# Fitting a nanobody to a Phytophthora Crinkler domain

A phenylalanine on a strand, with a lysine and an arginine nearby, is the lone aromatic residue at this site on a Crinkler effector N-terminal domain-containing protein from Phytophthora. The binder is a 120-residue nanobody, mutated step by step, and the best version so far is called the working design. All structures and outcomes here are computed predictions, plausible but untested by experiment.

Target sequence: MVEISLKCAIVGQPGTFDVTIDDGKKVSVLKNMIKDKNSTSITCDSKDLKLFLAKTDGGWMRDVDPAVLELTEGRIHPDVQTLIDGKRMGETWSIKDVLEANDMATPQSRQVHVLVVVPEGI

Starting nanobody: QVQLQESGGGLVQAGGSLRLSCAASGSDFRINVAGWYRQAPGKEREQVAGINYLGRTYYADSVKGRFTISRDNDTVYLQMNSLKPEDTAVYYCAALIFPSRNPDDFRFYWGQGTQVTVSS

Folding the sequences together gives this model.
Amino acid sequence: MVEISLKCAIVGQPGTFDVTIDDGKKVSVLKNMIKDKNSTSITCDSKDLKLFLAKTDGGWMRDVDPAVLELTEGRIHPDVQTLIDGKRMGETWSIKDVLEANDMATPQSRQVHVLVVVPEGI
Amino acid sequence: QVQLQESGGGLVQAGGSLRLSCAASGSDFRINVAGWYRQAPGKEREQVAGINYLGRTYYADSVKGRFTISRDNDTVYLQMNSLKPEDTAVYYCAALIFPSRNPDDFRFYWGQGTQVTVSS
Repeated sequence: MVEISLKCAIVGQPGTFDVTIDDGKKVSVLKNMIKDKNSTSITCDSKDLKLFLAKTDGGWMRDVDPAVLELTEGRIHPDVQTLIDGKRMGETWSIKDVLEANDMATPQSRQVHVLVVVPEGI
Repeated sequence: QVQLQESGGGLVQAGGSLRLSCAASGSDFRINVAGWYRQAPGKEREQVAGINYLGRTYYADSVKGRFTISRDNDTVYLQMNSLKPEDTAVYYCAALIFPSRNPDDFRFYWGQGTQVTVSS
């Protein structure tokens, strides 16, 4: 059980935020913490959030990647679109198990780790 | 399922205006985030405007003050004013859409594009 810092981004919104969590916690706990940090922009139940690993062929997305630069300005790069059309983080899995199942290295600084889709729309 | 269709493109003189529409059709759905993209010959596709479910908008520097994105329930608009020859491109809409039949089936959809040509 290791405490990790996950940099998260909400798809369609500018900026990023950090969540510090024990990697033995389930993805459902991460959803609760994400909602708690974003209570003004997330009005749905936390269980309805959809989370995606911000992974590339070479591992974690990096803060210098074009997709990340556009994401932090509130744009949606085609690579991010492709990721969110793909596999979600399983709600009942521990974060550690999700990372291991996806062959992800330990989250580090200068990376983005979790993309958040809020199931709200006009 | 859901389909996006752009309209409103065409030929216009420099300094003129066009209003693009992107109609979403199909089963019941909601639009989370939508954007307008453009691609000129020999260039990469770029996002020029975006709008999210909270109404927050984004504009590329090259179009700020000239273009306005807006939406209603099933249609996304791009008002393009003070058009320049450099705005000549195929314009595409894309949106993250939640289908009512299976909301977990959300994904990005792309339109087929509409040509905008600005002559001097």

Numbering runs sequentially along each chain, without an antibody scheme, and all mutations are in the binder.

## Step 1: Phe108Gln

Q: Is Phe108Gln, in CDR3, predicted to raise binding?

A: No, it is predicted to lower it. Phe108 rests against target Ile76, Gln81 and Ile84, and its backbone hydrogen-bonds to Asp85. Glutamine keeps only the Gln81 contact. A polar amide is probably a poor substitute for a ring over these isoleucines. The starting sequence remains the working design.

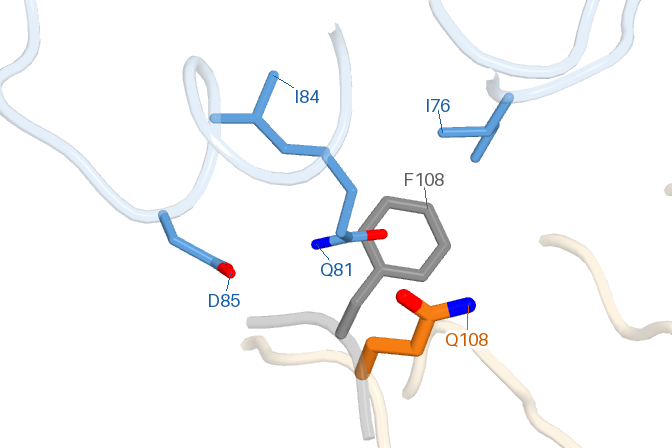
Phe108Gln, with the old side chain gray, the new one orange, and target Ile76, Gln81, Ile84 and Asp85 blue. These views use one predicted model apiece and draw its polar contacts as dashes; the description keeps to bonds found in a majority of the models.

## Step 2: Asn52Arg

Q: What is the expected affinity change for Asn52Arg, in CDR2?

A: A large decrease. Asn52 hydrogen-bonds to the backbone of target Gly12, whereas the arginine variant cannot be placed reliably on the target. A long, charged side chain may not fit where a short amide approaches the main chain. Asn52 stays.

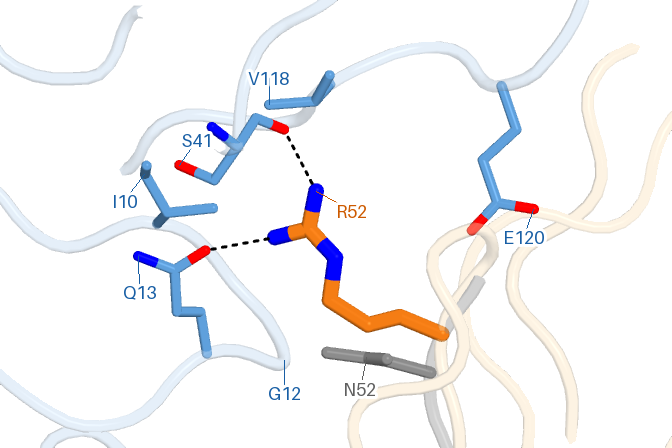
Asn52Arg beside target Ile10, Gly12, Gln13 and Ser41.

## Step 3: Tyr53Phe/Phe98Tyr

Q: How does Tyr53Phe/Phe98Tyr affect the modelled bound state?

A: It is strongly destabilised. In CDR2, Tyr53 hydrogen-bonds to target Gln13 and the Ser41 backbone while touching Val118, Glu120 and Gly121. Phenylalanine loses those bonds and lies against Ile10 and Val118. In CDR3, residue 98 keeps target Pro119 but loses Val117. Removing one hydroxyl, adding the other, or both could be responsible, and neither mutation is kept.

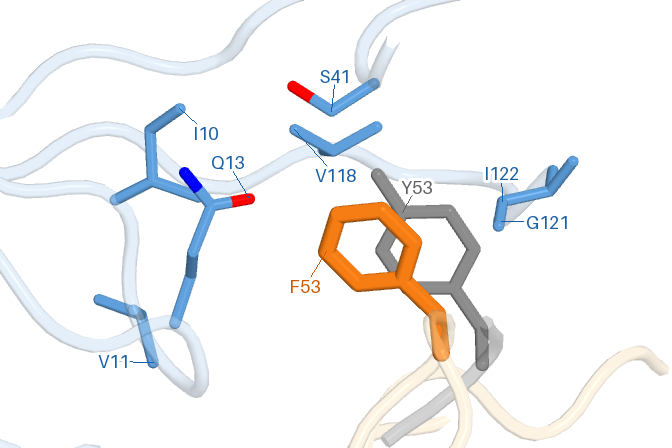
Tyr53Phe among target residues including Ile10, Gln13, Ser41 and Val118.

## Step 4: Val33Asn/Pro99Ser

Q: Does Val33Asn/Pro99Ser raise predicted binding?

A: It does. In CDR1, Asn33 retains valine's contact with target Ile76 and adds a hydrogen bond to the Val11 backbone. Residue 99, in CDR3, has no lasting target contact before or after. Binder Asn52 gains a bond to target Gln13, though some contacts elsewhere, including those with target Ile122, disappear.

The amide at 33 is a tempting explanation, but the mutations are not tested separately here. Both enter the working design.

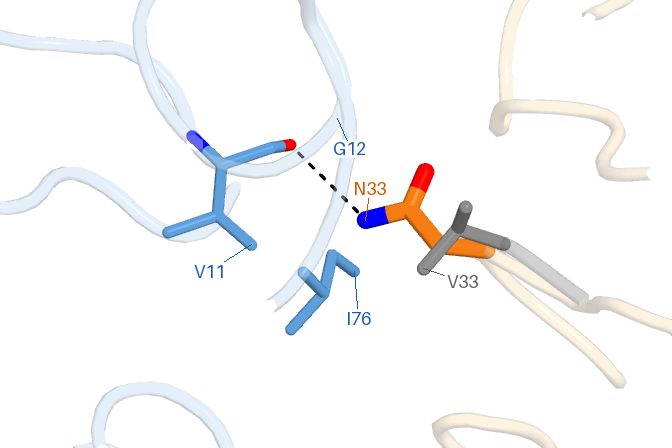
Val33Asn with target Val11, Gly12 and Ile76.

## Step 5: Ile97Val

Q: What affinity change is expected from Ile97Val, in CDR3?

A: An increase. Neither isoleucine nor the smaller valine touches the target consistently, so the contacts do not explain the gain. Val97 is carried forward.

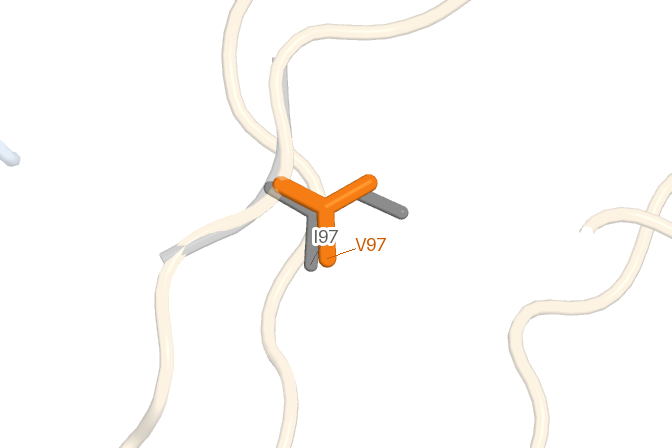
Ile97Val, with no target residue near enough to be drawn.

## Step 6: Ile31Tyr/Phe106Ile

Q: How would you characterise the impact of Ile31Tyr/Phe106Ile on the bound state?

A: It is predicted to be greatly destabilised. Ile31, in CDR1, only grazes target Gly121, while Phe106, in CDR3, nestles against target Lys50, Phe52 and Arg88. The variant has no dependable binding arrangement. Losing a ring that suits an aromatic neighbour and long aliphatic stems could explain this, but so could the added bulk at 31. Both mutations are dropped.

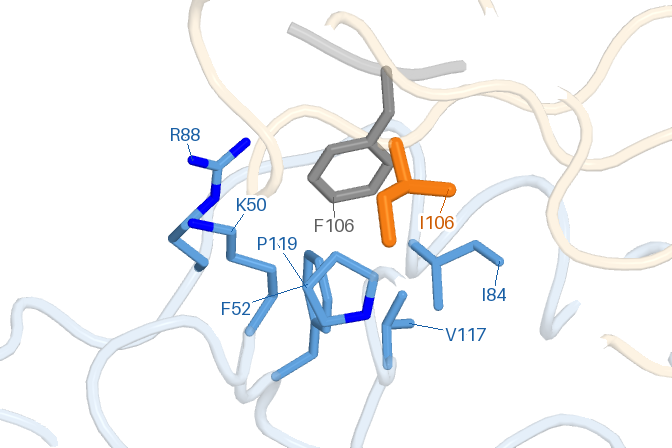
Phe106Ile, overlaid on the earlier design's pose, near target Lys50, Phe52, Ile84 and Arg88.

## Step 7: Asn32Met/Phe106Ile

Q: Is Asn32Met/Phe106Ile expected to strengthen binding?

A: No, it is expected to weaken it sharply. Asn32, in CDR1, hydrogen-bonds to the backbone of target Val118 and Glu120, a role methionine is ill equipped to fill. Isoleucine again removes the ring beside target Phe52. The variant's placement is uncertain, and either mutation may contribute. The working design is unchanged.

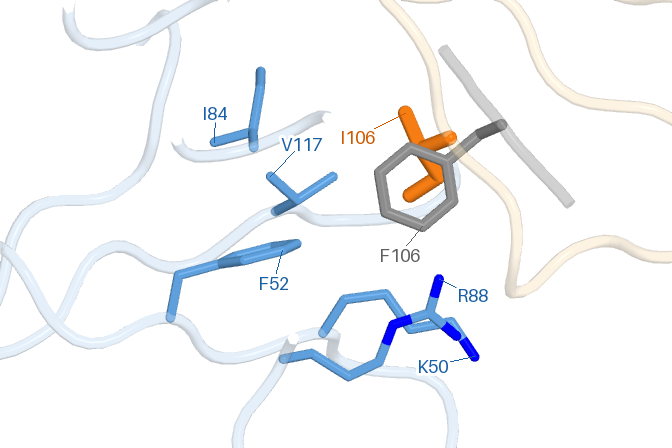
Phe106Ile, laid onto the earlier pose, with target Lys50, Phe52, Arg88 and Val117.

## Step 8: Tyr58Phe/Phe106Val

Q: What is the expected affinity change for Tyr58Phe/Phe106Val?

A: A decrease. In CDR2, either ring at 58 leans on target Arg75. Val106, however, gives up target Lys50, Phe52 and Arg88 and merely brushes Val117 and Pro119. Binder Phe98 also trades target Val117 for Glu120 and Gly121. Valine seems too small to fill the ring's place, although its effect is not isolated. The pair is set aside.

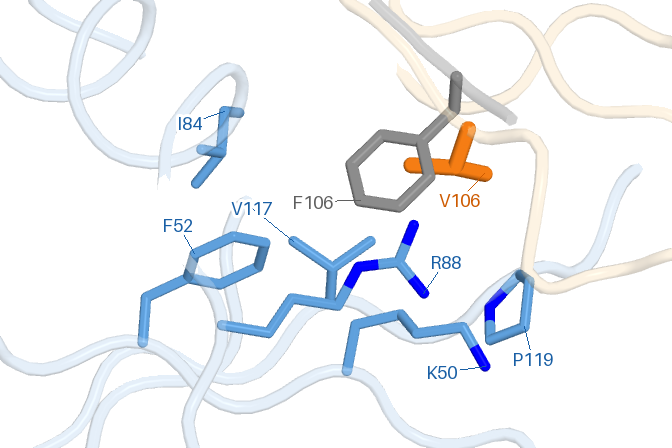
Phe106Val with target Lys50, Phe52, Arg88, Val117 and Pro119.

## Step 9: Asn33Leu

Q: What does Asn33Leu do to the computed bound state?

A: It destabilises it severely. Leucine touches target Val11 and Ile76, but its side chain cannot reproduce asparagine's hydrogen bond to the Val11 backbone. Binder Asn52 also loses its bond to target Gln13, while binder Tyr53 gains one. This single mutation suggests that a polar partner for the backbone matters more here than hydrophobic bulk. Asn33 stays.

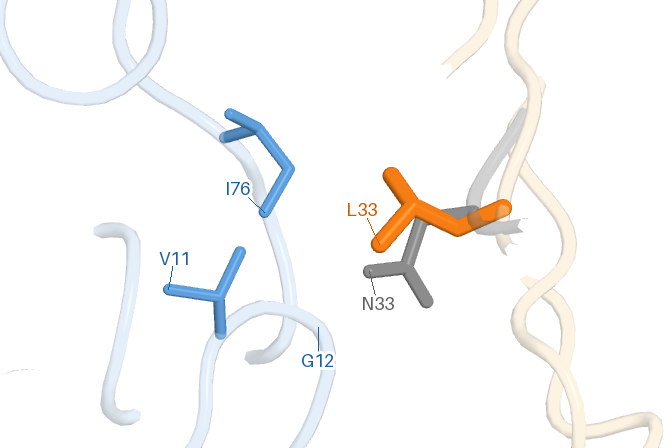
Asn33Leu next to target Val11, Gly12 and Ile76.

## Step 10: Phe106Met/Phe108Leu

Q: Does Phe106Met/Phe108Leu improve predicted binding?

A: It doesn't; predicted binding falls steeply. In the working design, Phe106 meets target Lys50, Phe52 and Arg88, and Phe108 meets target Ile76 and Gln81. With both rings replaced, no convincing complex emerges. The replacements are still hydrophobic, so ring shape or size probably matters at one position at least. Both phenylalanines are retained.

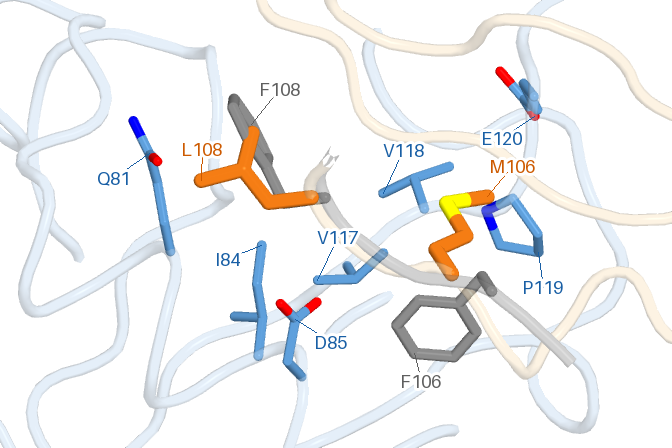
Phe106Met/Phe108Leu, superposed on the earlier pose, with target Gln81, Ile84, Asp85 and Val117.

## Step 11: Ile31Phe/Asp104Thr

Q: How is affinity expected to change with Ile31Phe/Asp104Thr?

A: A large drop is expected. Asp104, in CDR3, forms a salt bridge with target Lys50, and its backbone bonds to Arg88. Threonine instead touches target Asp48 and Lys50 and makes a backbone hydrogen bond to the lysine. Binder Phe106 loses target Arg88, while Phe31 only skims target Glu120 and Gly121. The missing charge pair is a plausible cause, though Phe31 cannot be excluded. Neither mutation is adopted.

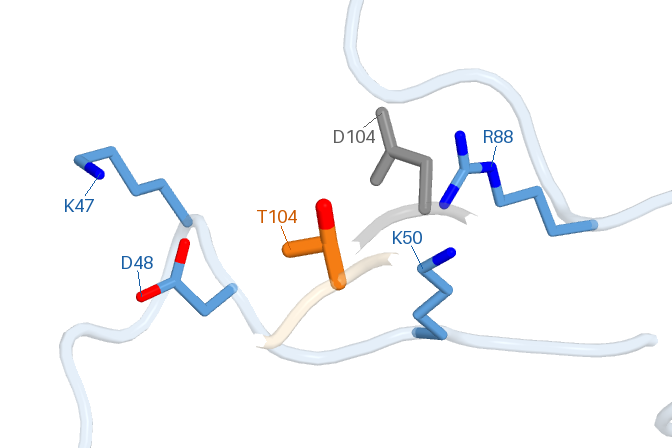
Asp104Thr with target Lys47, Asp48, Lys50 and Arg88.

## Step 12: Leu54Asn/Tyr58Pro

Q: How would you characterise the impact of Leu54Asn/Tyr58Pro, in CDR2, on the bound state?

A: It is predicted to be stabilised. Residue 54 exchanges contact with target Ser41 for a hydrogen bond to the Gly12 backbone. Pro58 keeps tyrosine's contact with target Arg75 and adds Gly74. In the binder's framework, Tyr37 gains contact with target Pro78 and bonds to Gln81 and the Ile76 backbone.

Binder Asn52 and Tyr53 lose their bonds to target Gln13 and Ser41, respectively. The new residues may let the nanobody settle more closely against the target's loops, but their contributions cannot be separated. Both join the working design.

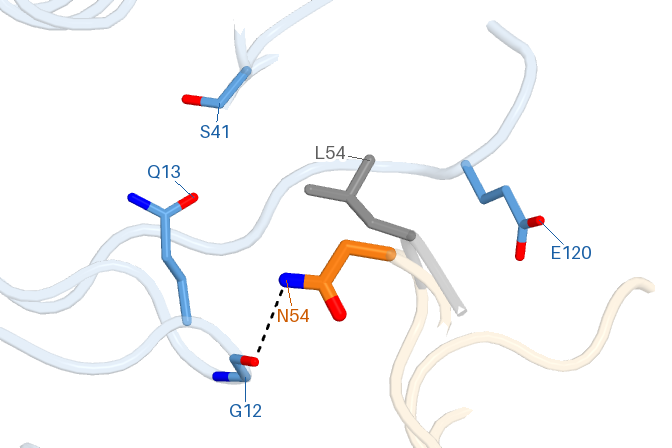
Leu54Asn beside target Gly12, Gln13, Ser41 and Glu120.

## Step 13: Asn33Asp/Pro58Tyr

Q: Is Asn33Asp/Pro58Tyr predicted to raise binding?

A: No, it is predicted to lower it greatly. Asn33 bonds to the target's Val11 backbone and Pro58 sits against target Gly74 and Arg75, but the variant's contacts cannot be trusted because its placement is unsure. Charged aspartate resembles asparagine in shape yet cannot donate a side-chain hydrogen bond, which may matter here. Restoring Tyr58 may also undo part of the previous gain. Both are rejected.

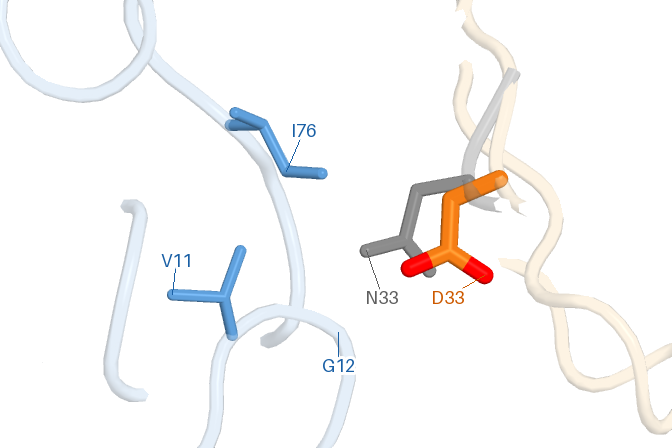
Asn33Asp, overlaid on the earlier pose, with target Val11, Gly12 and Ile76.

## Step 14: Asn32Ala/Asn54Met

Q: What affinity change is expected for Asn32Ala/Asn54Met?

A: A large decrease. Binder Asn32 and Asn54 hydrogen-bond to the target backbone at Val118 and Gly12, respectively. Neither replacement has a side-chain amide, and the variant finds no well-defined position on the target. Losing either bond could contribute, and both asparagines stay.

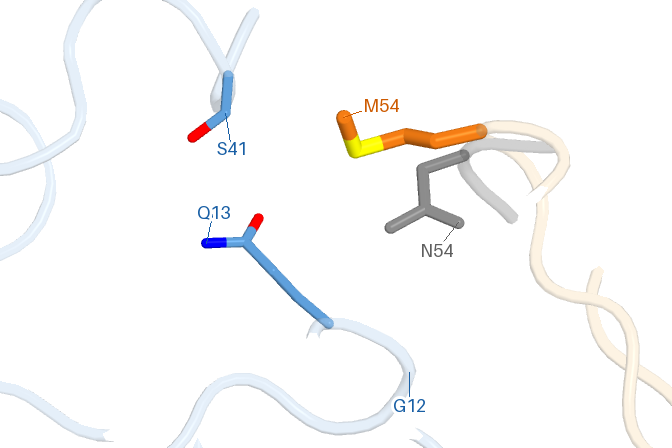
Asn54Met, laid onto the earlier pose, near target Gly12, Gln13 and Ser41.

## Step 15: Pro58Tyr/Phe106Ile

Q: How does the modelled bound state respond to Pro58Tyr/Phe106Ile?

A: It is heavily destabilised. Tyr58 holds target Arg75 but loses Gly74. Where Phe106 presses against target Lys50, Phe52, Ile84 and Arg88, isoleucine makes only glancing contact with Lys50, Arg88 and Val117. Binder Gln47 also loses its hydrogen bonds to target Arg75 and Ile76. Both regions appear to loosen, so neither mutation takes sole blame, and neither is kept.

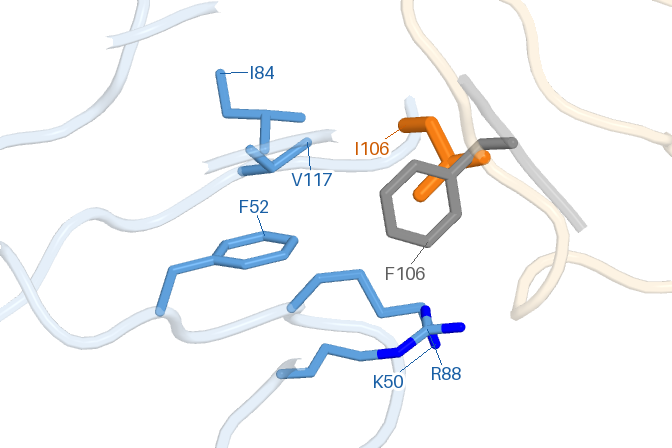
Phe106Ile with target Lys50, Phe52, Ile84, Arg88 and Val117.

## The resulting design

The best design is the one from step 12, carrying Val33Asn/Leu54Asn/Tyr58Pro/Ile97Val/Pro99Ser. It is predicted to bind far better than the starting nanobody, and its interface is modelled with confidence.

Final nanobody: QVQLQESGGGLVQAGGSLRLSCAASGSDFRINNAGWYRQAPGKEREQVAGINYNGRTPYADSVKGRFTISRDNDTVYLQMNSLKPEDTAVYYCAALVFSSRNPDDFRFYWGQGTQVTVSS

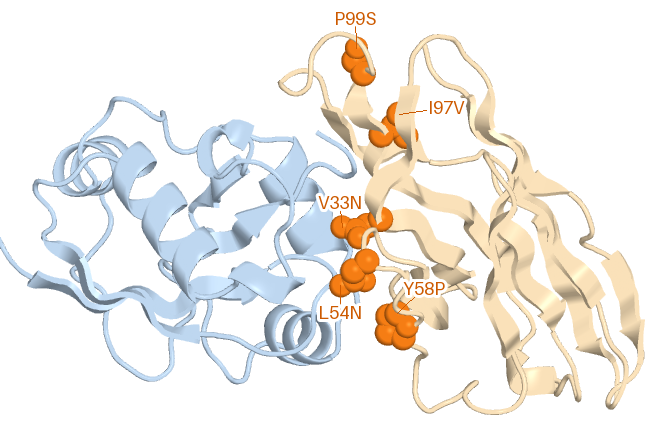
The final complex, with the target pale blue, the binder pale orange and side chains that differ from the start as orange spheres.

## What this target wants from a binder

In CDR3, the predictions favor phenylalanine at 106, against target Lys50, Phe52, Ile84 and Arg88, and at 108, over target Ile76, Gln81 and Ile84. They also favor aspartate at 104, opposite target Lys50. Of these positions, only 108 is tested alone, although every variant lacking Phe106 fares worse.

In CDR1 and CDR2, they favor short, neutral amides that can reach the target's backbone. Asparagines at 32, 33, 52 and 54 bond to target Val118, Val11, Gly12 and Gly74, with the most direct evidence at 33 and 52.

The preferred binder also keeps Tyr53 and Phe98 and places Pro58 against target Gly74 and Arg75. Its Val97 helps for reasons the contacts do not reveal. Its framework residues Tyr37, Gln47 and Trp110 engage the target between Arg75 and Gln81, but are never varied.

The predictions argue against replacing the rings at 106 and 108 with aliphatic or polar side chains, removing the charge at 104, or exchanging the backbone-binding asparagines for hydrophobic or charged residues.